# Side-chain swaps in a minibinder against an Enterobacterales lysis protein

A tyrosine on a helix marks this site on the lysis protein from Enterobacterales. An 85-residue minibinder gathers around it, while pairing one of its own strands with a nearby target strand. All structures and changes in binding described here are computed predictions, not measurements.

Target sequence: MLSPSVIATVSLAVAVIDRIFFQRKQVIILNIGDSTDRGRAMAFPVMFKNKVHPLKGALIEYWLRDTNNPTTVINGKARTLDISKKGVNEEYLLIDKKYLTSGAWELHVRVTHGNCRWNPLYRLFPVQSHRQKSYSIQVGDK

Starting binder: QEPLERAFERDGRDSRRSVLAHAPLRARGYREARRHGLHPEIVPGNEPGRIVFSFRDPAAARAFKAIYLPIGAEYEARERRRNGQ

Structure prediction before any mutation:
Amino acid sequence: MLSPSVIATVSLAVAVIDRIFFQRKQVIILNIGDSTDRGRAMAFPVMFKNKVHPLKGALIEYWLRDTNNPTTVINGKARTLDISKKGVNEEYLLIDKKYLTSGAWELHVRVTHGNCRWNPLYRLFPVQSHRQKSYSIQVGDK
Amino acid sequence: QEPLERAFERDGRDSRRSVLAHAPLRARGYREARRHGLHPEIVPGNEPGRIVFSFRDPAAARAFKAIYLPIGAEYEARERRRNGQ
């Protein structure tokens, strides 16, 4: 009969091995598409794959970095993916055009996810998926 | 299908213009911002060793950038000298 301490030790070892070597990602960024001008905002389509339903605690963050002036960053509002369907999803990430200037920008998109029912280490050490895409953006005549 | 205006009000409105800064300059950057009547929100940068000073008002962000750039340049020059030894 295994003691409680042996069971706890084996369980922790399994959880550590799972987190380090399997690195279960429930959301993967597949692609970042071309920007579209939506009047007040520039919209950036992102395709991602959601492997589970319901998805809890997934966070999508995005920002633009000015390629020619790297101290300039535009942060978008971080979003949750809790309502996304299982499978391939498309979301439009918005940036208010009043913050944009014409020029070369690099969009970064990062999804952070720690939802694993049996392995709590993912909550302490979430897994991430990150992609970037460069754009030449023209903001109106102002 | 979500109307554009509702999506903009939910997400686009909360965009921010930010100045990417070195983490060790957090306190100095904040003091200088406050001396000039600026109220940044400081959040972790998107890469190690960096923070961002974020502003809802693009004019405030531009004003802070002008204040910060010489401070950041001085820091970078000092770090280059230290690392070159």

Each round compares a variant with the baseline, the best design so far.

## Round 1: S15K and P58V

Binder Ser15, in a loop, hydrogen-bonds to target Tyr99 and the backbone of target Asp96. Both it and Pro58, in binder helix 3, rest against Tyr99. Together, S15K and P58V are predicted to destabilize the complex greatly. The variant cannot be placed reliably, and neither swap can be singled out.

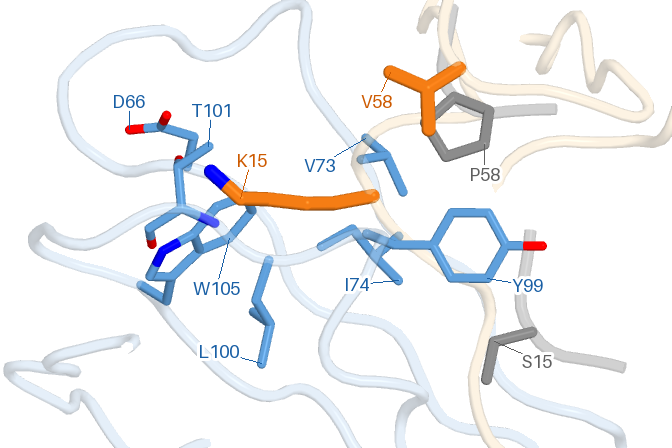
S15K and P58V overlaid on the baseline pose near target Tyr99 and Thr101, with old side chains gray, new ones orange and target residues blue. Each close-up shows one of several predicted models, with close polar atoms joined by dashes; the text goes by what most predictions agree on, which may be fewer bonds.

## Round 2: F55I

F55I replaces a phenylalanine in binder strand 3 that only grazes target Tyr99. The predicted effect is strongly negative. No dependable binding mode emerges, and so faint a contact explains little; the ring may instead support the binder's fold.

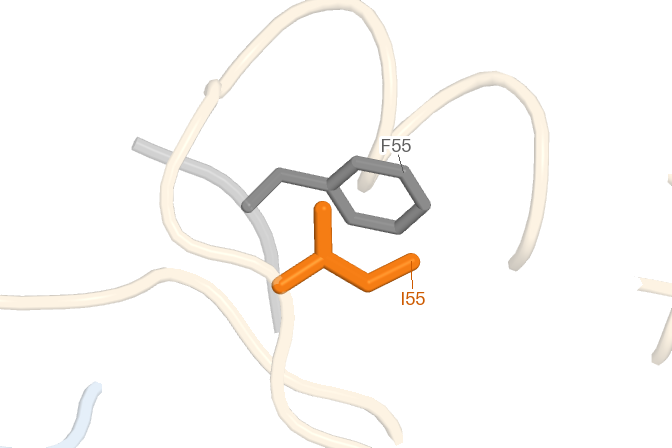
F55I, with no target residue close enough to draw.

## Round 3: N46I

Binder Asn46, a loop residue lying against target Trp63, becomes isoleucine. The swap is predicted to stabilize the complex and enters the baseline. Ile46 still meets Trp63, the backbones of binder Gly45 and Ile46 now hydrogen-bond to target Arg110, and binder Ser15 settles against target Asp96. A nonpolar side chain probably suits the indole better than an amide does.

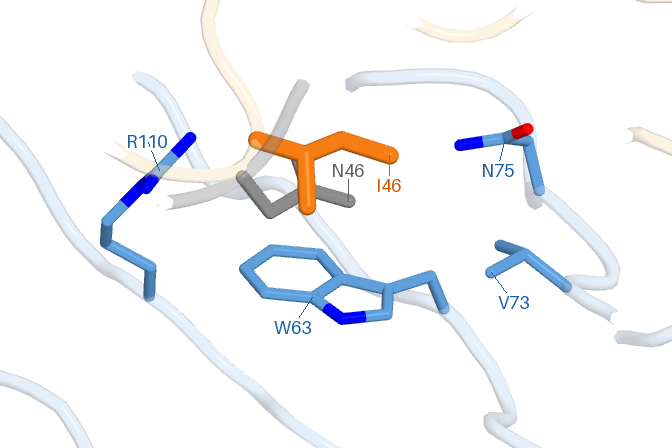
N46I beside target Trp63 and Arg110.

## Round 4: F55A

F55A trims binder Phe55, at the fringe of target Tyr99, to a methyl side chain. A large destabilization is predicted. The binder's position becomes uncertain, perhaps because removing the ring leaves a cavity in its fold.

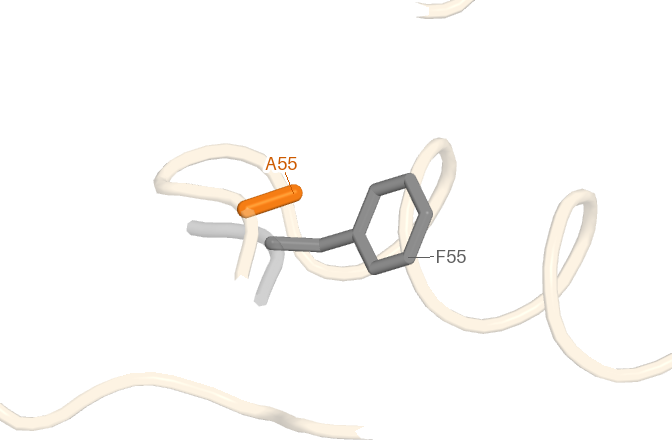
F55A, with no target residue in view.

## Round 5: S15K

S15K alone replaces the binder serine that nestles against target Asp96 and Tyr99 and hydrogen-bonds to both. Its predicted effect is negative. The new contacts are unresolved, but lysine is probably too long to reproduce the hydroxyl's bond to the Asp96 backbone.

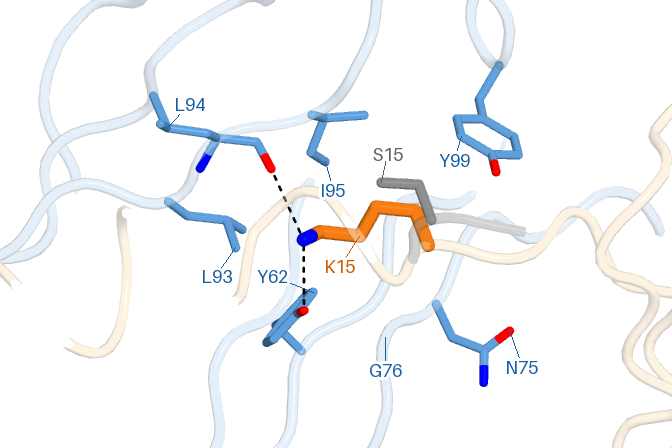
S15K near target Ile95 and Tyr99.

## Round 6: F55I

Binder Phe55, still just brushing target Tyr99, becomes isoleucine, this time alongside Ile46. The swap is again predicted to destabilize the complex severely, leaving no credible placement. Hydrophobicity alone seems insufficient here, so the ring's size or flat shape may matter.

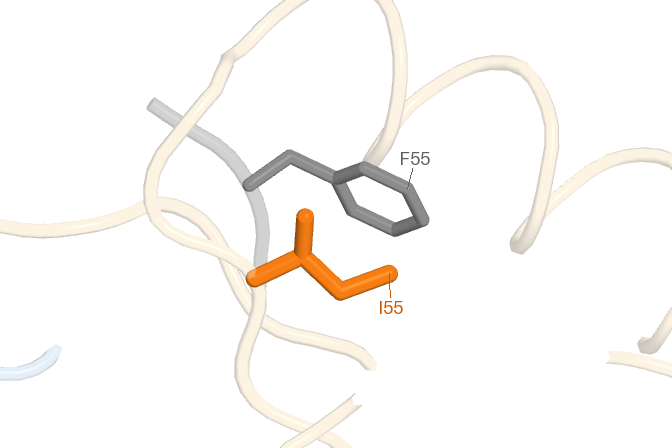
F55I, shown without target residues.

## Round 7: D11A and V52L

D11A removes the salt bridge from binder helix 1 to target Arg79, while V52L enlarges a strand 3 residue that skims target Asn75. The pair has a strongly negative predicted effect. Its interface is undefined; the lost charge is a plausible cause, though this round cannot separate the swaps.

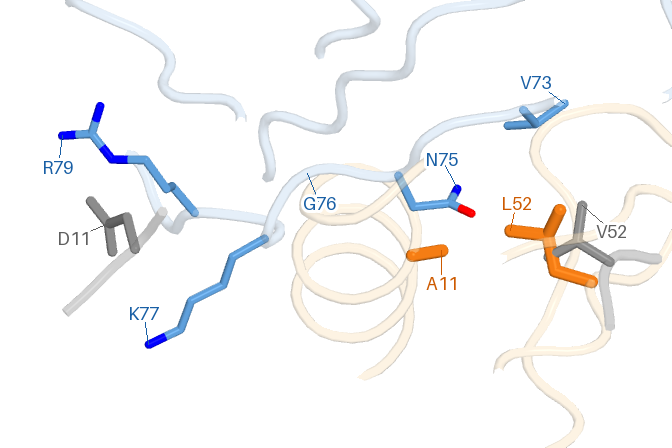
D11A and V52L overlaid on the baseline pose near target Val73, Asn75 and Arg79.

## Round 8: S18W and I46F

Ser18, in binder strand 1, pairs with the backbone of target Val73 and hydrogen-bonds to target Asn75, while binder Ile46 meets target Trp63 and Arg110. Combining S18W with I46F is predicted to destabilize the complex sharply. No reliable arrangement results. Tryptophan may crowd the paired strands, but its share is not isolated.

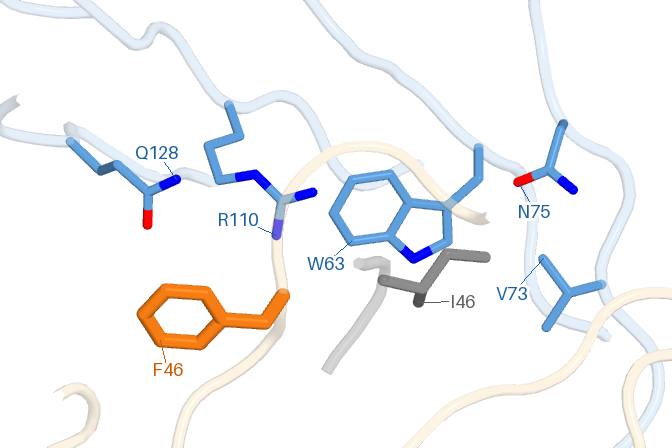
I46F near target Trp63, Val73 and Arg110.

## Round 9: D11Q

D11Q puts a neutral amide in place of binder Asp11, the salt-bridge partner of target Arg79. The predicted effect is large and negative, and the binding geometry is uncertain. Since glutamine remains polar, the negative charge is probably what counts.

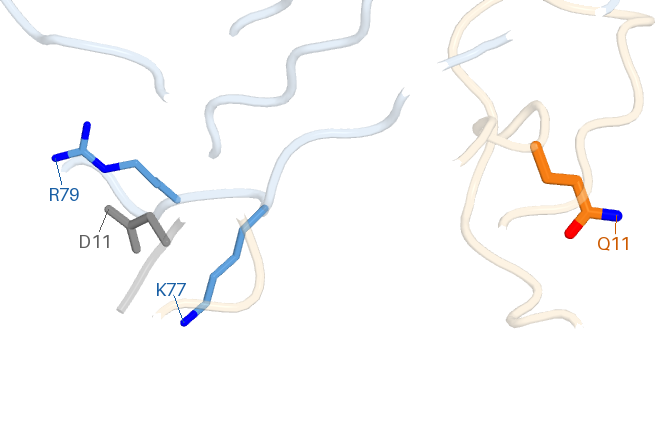
D11Q overlaid on the baseline pose beside target Lys77 and Arg79.

## Round 10: V43E and I46Y

V43E changes a residue in binder strand 2 with no consistent target partner, and I46Y changes the loop residue at target Trp63 and Arg110. The pair is predicted to stabilize the complex, so both swaps carry forward.

Glu43 hydrogen-bonds to target Asn75, and Tyr46 retains the contacts of Ile46, although binder Gly45 loses its bond to Arg110. The gain could reflect the new hydrogen bond, aromatic packing against Trp63, or both.

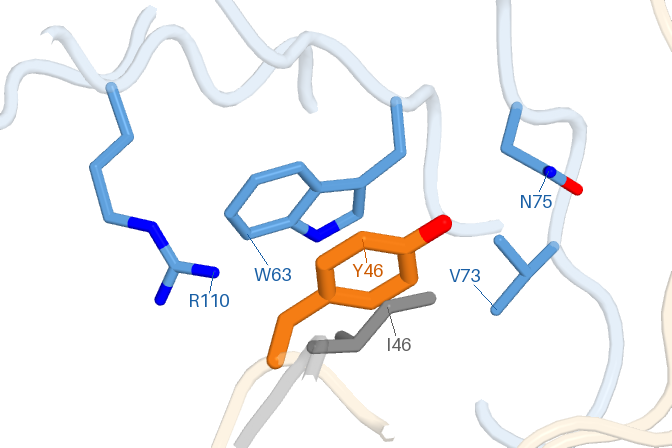
I46Y beside target Trp63, Asn75 and Arg110.

## Round 11: E43P and R50N

E43P replaces the binder glutamate bonded to target Asn75, and R50N removes a positive charge in strand 3 near target Arg65. Strong destabilization is predicted, with no trustworthy view of the contacts. Proline may distort strand 2 while also forfeiting the hydrogen bond, outweighing any relief of repulsion, but the individual effects are unknown.

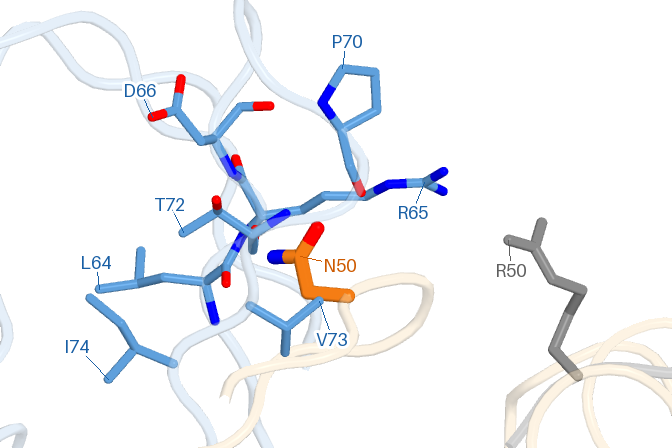
R50N overlaid on the baseline pose near target Arg65 and Asp66.

## Round 12: E47P

Binder Glu47, a loop residue salt-bridged to target Arg65, becomes proline. This is predicted to destabilize the complex greatly. The binder has no well-defined placement, which could reflect either the missing charge or a stiffer loop beside its Tyr46.

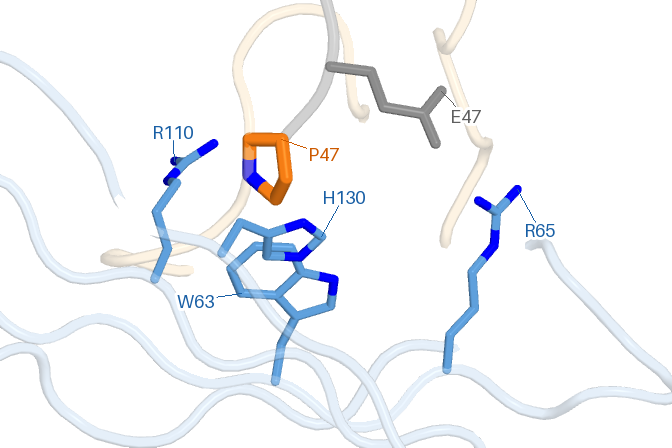
E47P overlaid on the baseline pose near target Trp63 and Arg65.

## Round 13: R16K

R16K alters a residue in binder strand 1 whose backbone pairs with that of target Asn75. The predicted effect is about neutral, and the baseline keeps Arg16. Lysine preserves the pairing, and binder Leu4 gains contact with target Leu94. A backbone bond is presumably indifferent to so conservative a swap.

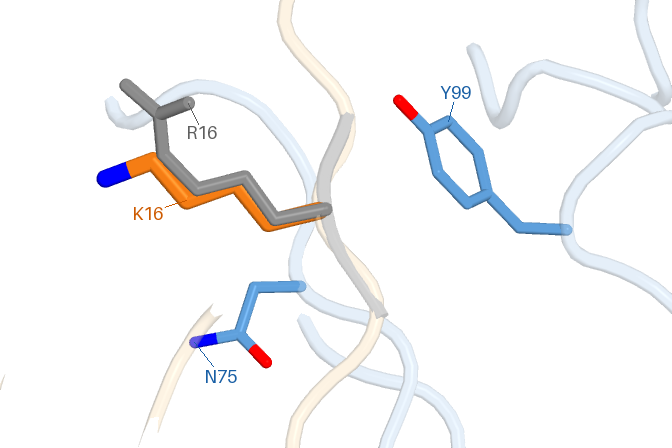
R16K beside target Asn75 and Tyr99.

## Round 14: D11F and R16L

D11F and R16L put hydrophobic side chains at the binder's salt bridge to target Arg79 and its backbone pairing with target Asn75. Their joint predicted effect is strongly negative, and no clear interface emerges. Round 9 suggests that losing Asp11 could suffice, leaving the role of Leu16 open.

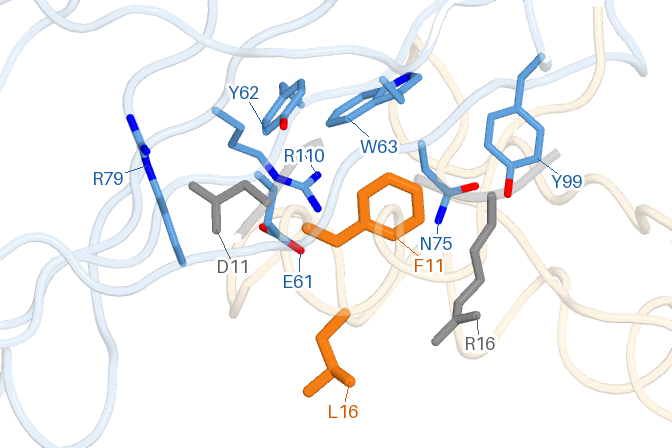
D11F and R16L overlaid on the baseline pose near target Asn75, Arg79 and Tyr99.

## Round 15: R17E

R17E reverses the charge of a binder strand 1 residue that lies along target Tyr99 and hydrogen-bonds to its backbone. The complex is predicted to be far less stable. Contacts cannot be assigned, but glutamate is shorter and cannot donate a side-chain hydrogen bond, so it probably loses the hold on Tyr99.

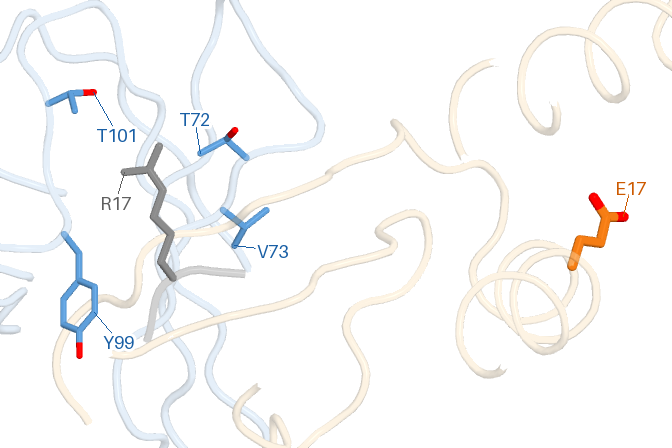
R17E overlaid on the baseline pose near target Thr72 and Tyr99.

## Round 16: S54N

Ser54, in binder strand 3, makes only glancing contact with target Asn75 and becomes asparagine. The swap is predicted to destabilize the complex severely. Yet Asn54 hydrogen-bonds to Asn75, binder Glu9 forms a salt bridge with target Arg40, and binder Arg17 and Tyr46 reach target Thr72 and Val73, respectively. These added contacts do not explain the result.

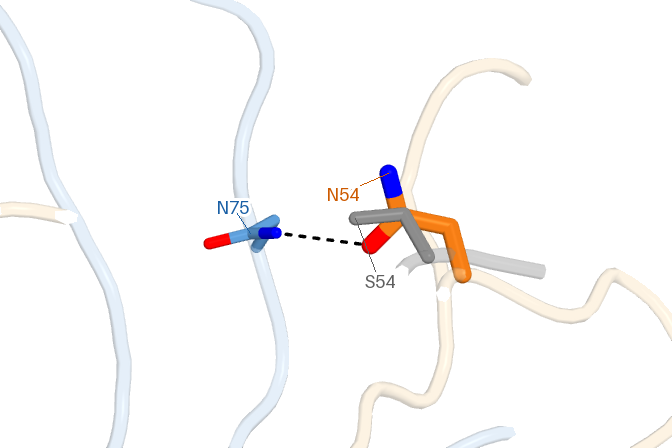
S54N beside target Asn75.

## Round 17: V52L

V52L lengthens a residue in binder strand 3 that lacks a persistent target contact in this baseline. The predicted effect is positive, and the swap is kept. Leu52 rests against target Val73, and binder Tyr46 gains contact with target Glu61. Leucine's longer reach probably closes a nonpolar gap, which also points toward D11A as the liability in round 7.

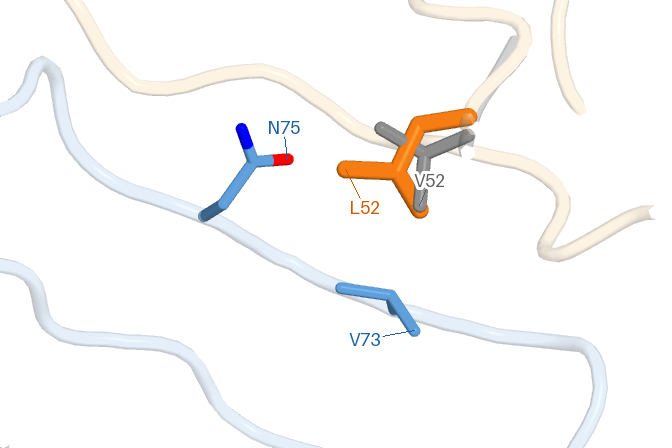
V52L beside target Val73 and Asn75.

## The resulting design and the target's preferences

The best design in the series carries V43E, N46Y and V52L, and its complex is predicted to be far more stable than the starting one, with a confidently modelled interface.

Final binder: QEPLERAFERDGRDSRRSVLAHAPLRARGYREARRHGLHPEIEPGYEPGRILFSFRDPAAARAFKAIYLPIGAEYEARERRRNGQ

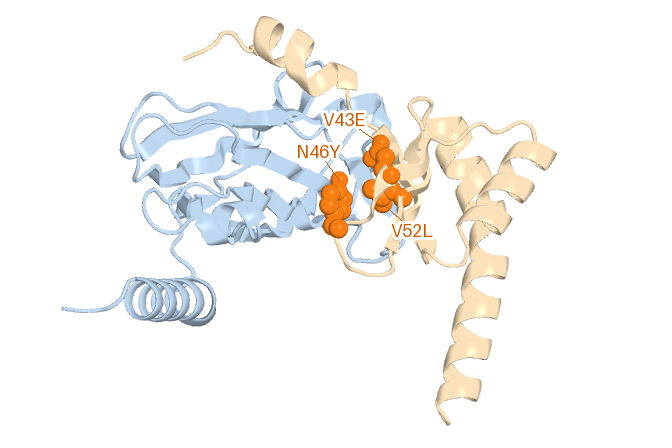
The whole final complex, with the target pale blue, the binder pale orange and side chains that differ from the start as orange spheres.

The predictions favor a binder whose Arg16, Ser18 and Leu20 pair through the backbone with target Asn75, Val73 and Thr71, with lysine also acceptable at position 16. At target Tyr99, they favor the binder's small Ser15 and long, hydrogen-donating Arg17. Acidic side chains at binder positions 11 and 47 complement target Arg79 and Arg65.

Packing is best served by a nonpolar or aromatic residue at binder position 46 against target Trp63, and by leucine at 52 against target Val73. Binder Glu43 adds a bond to target Asn75, though its benefit is seen only together with Tyr46.

The predictions disfavor neutralizing binder Asp11, reversing the charge of Arg17, or placing lysine at 15 or proline at 47. Tryptophan at 18 and proline at 43 are suspect, but appear only in paired swaps. Binder Ser54 and Phe55 are best retained: they hardly contact the target, yet every replacement tried is predicted to destabilize the complex greatly.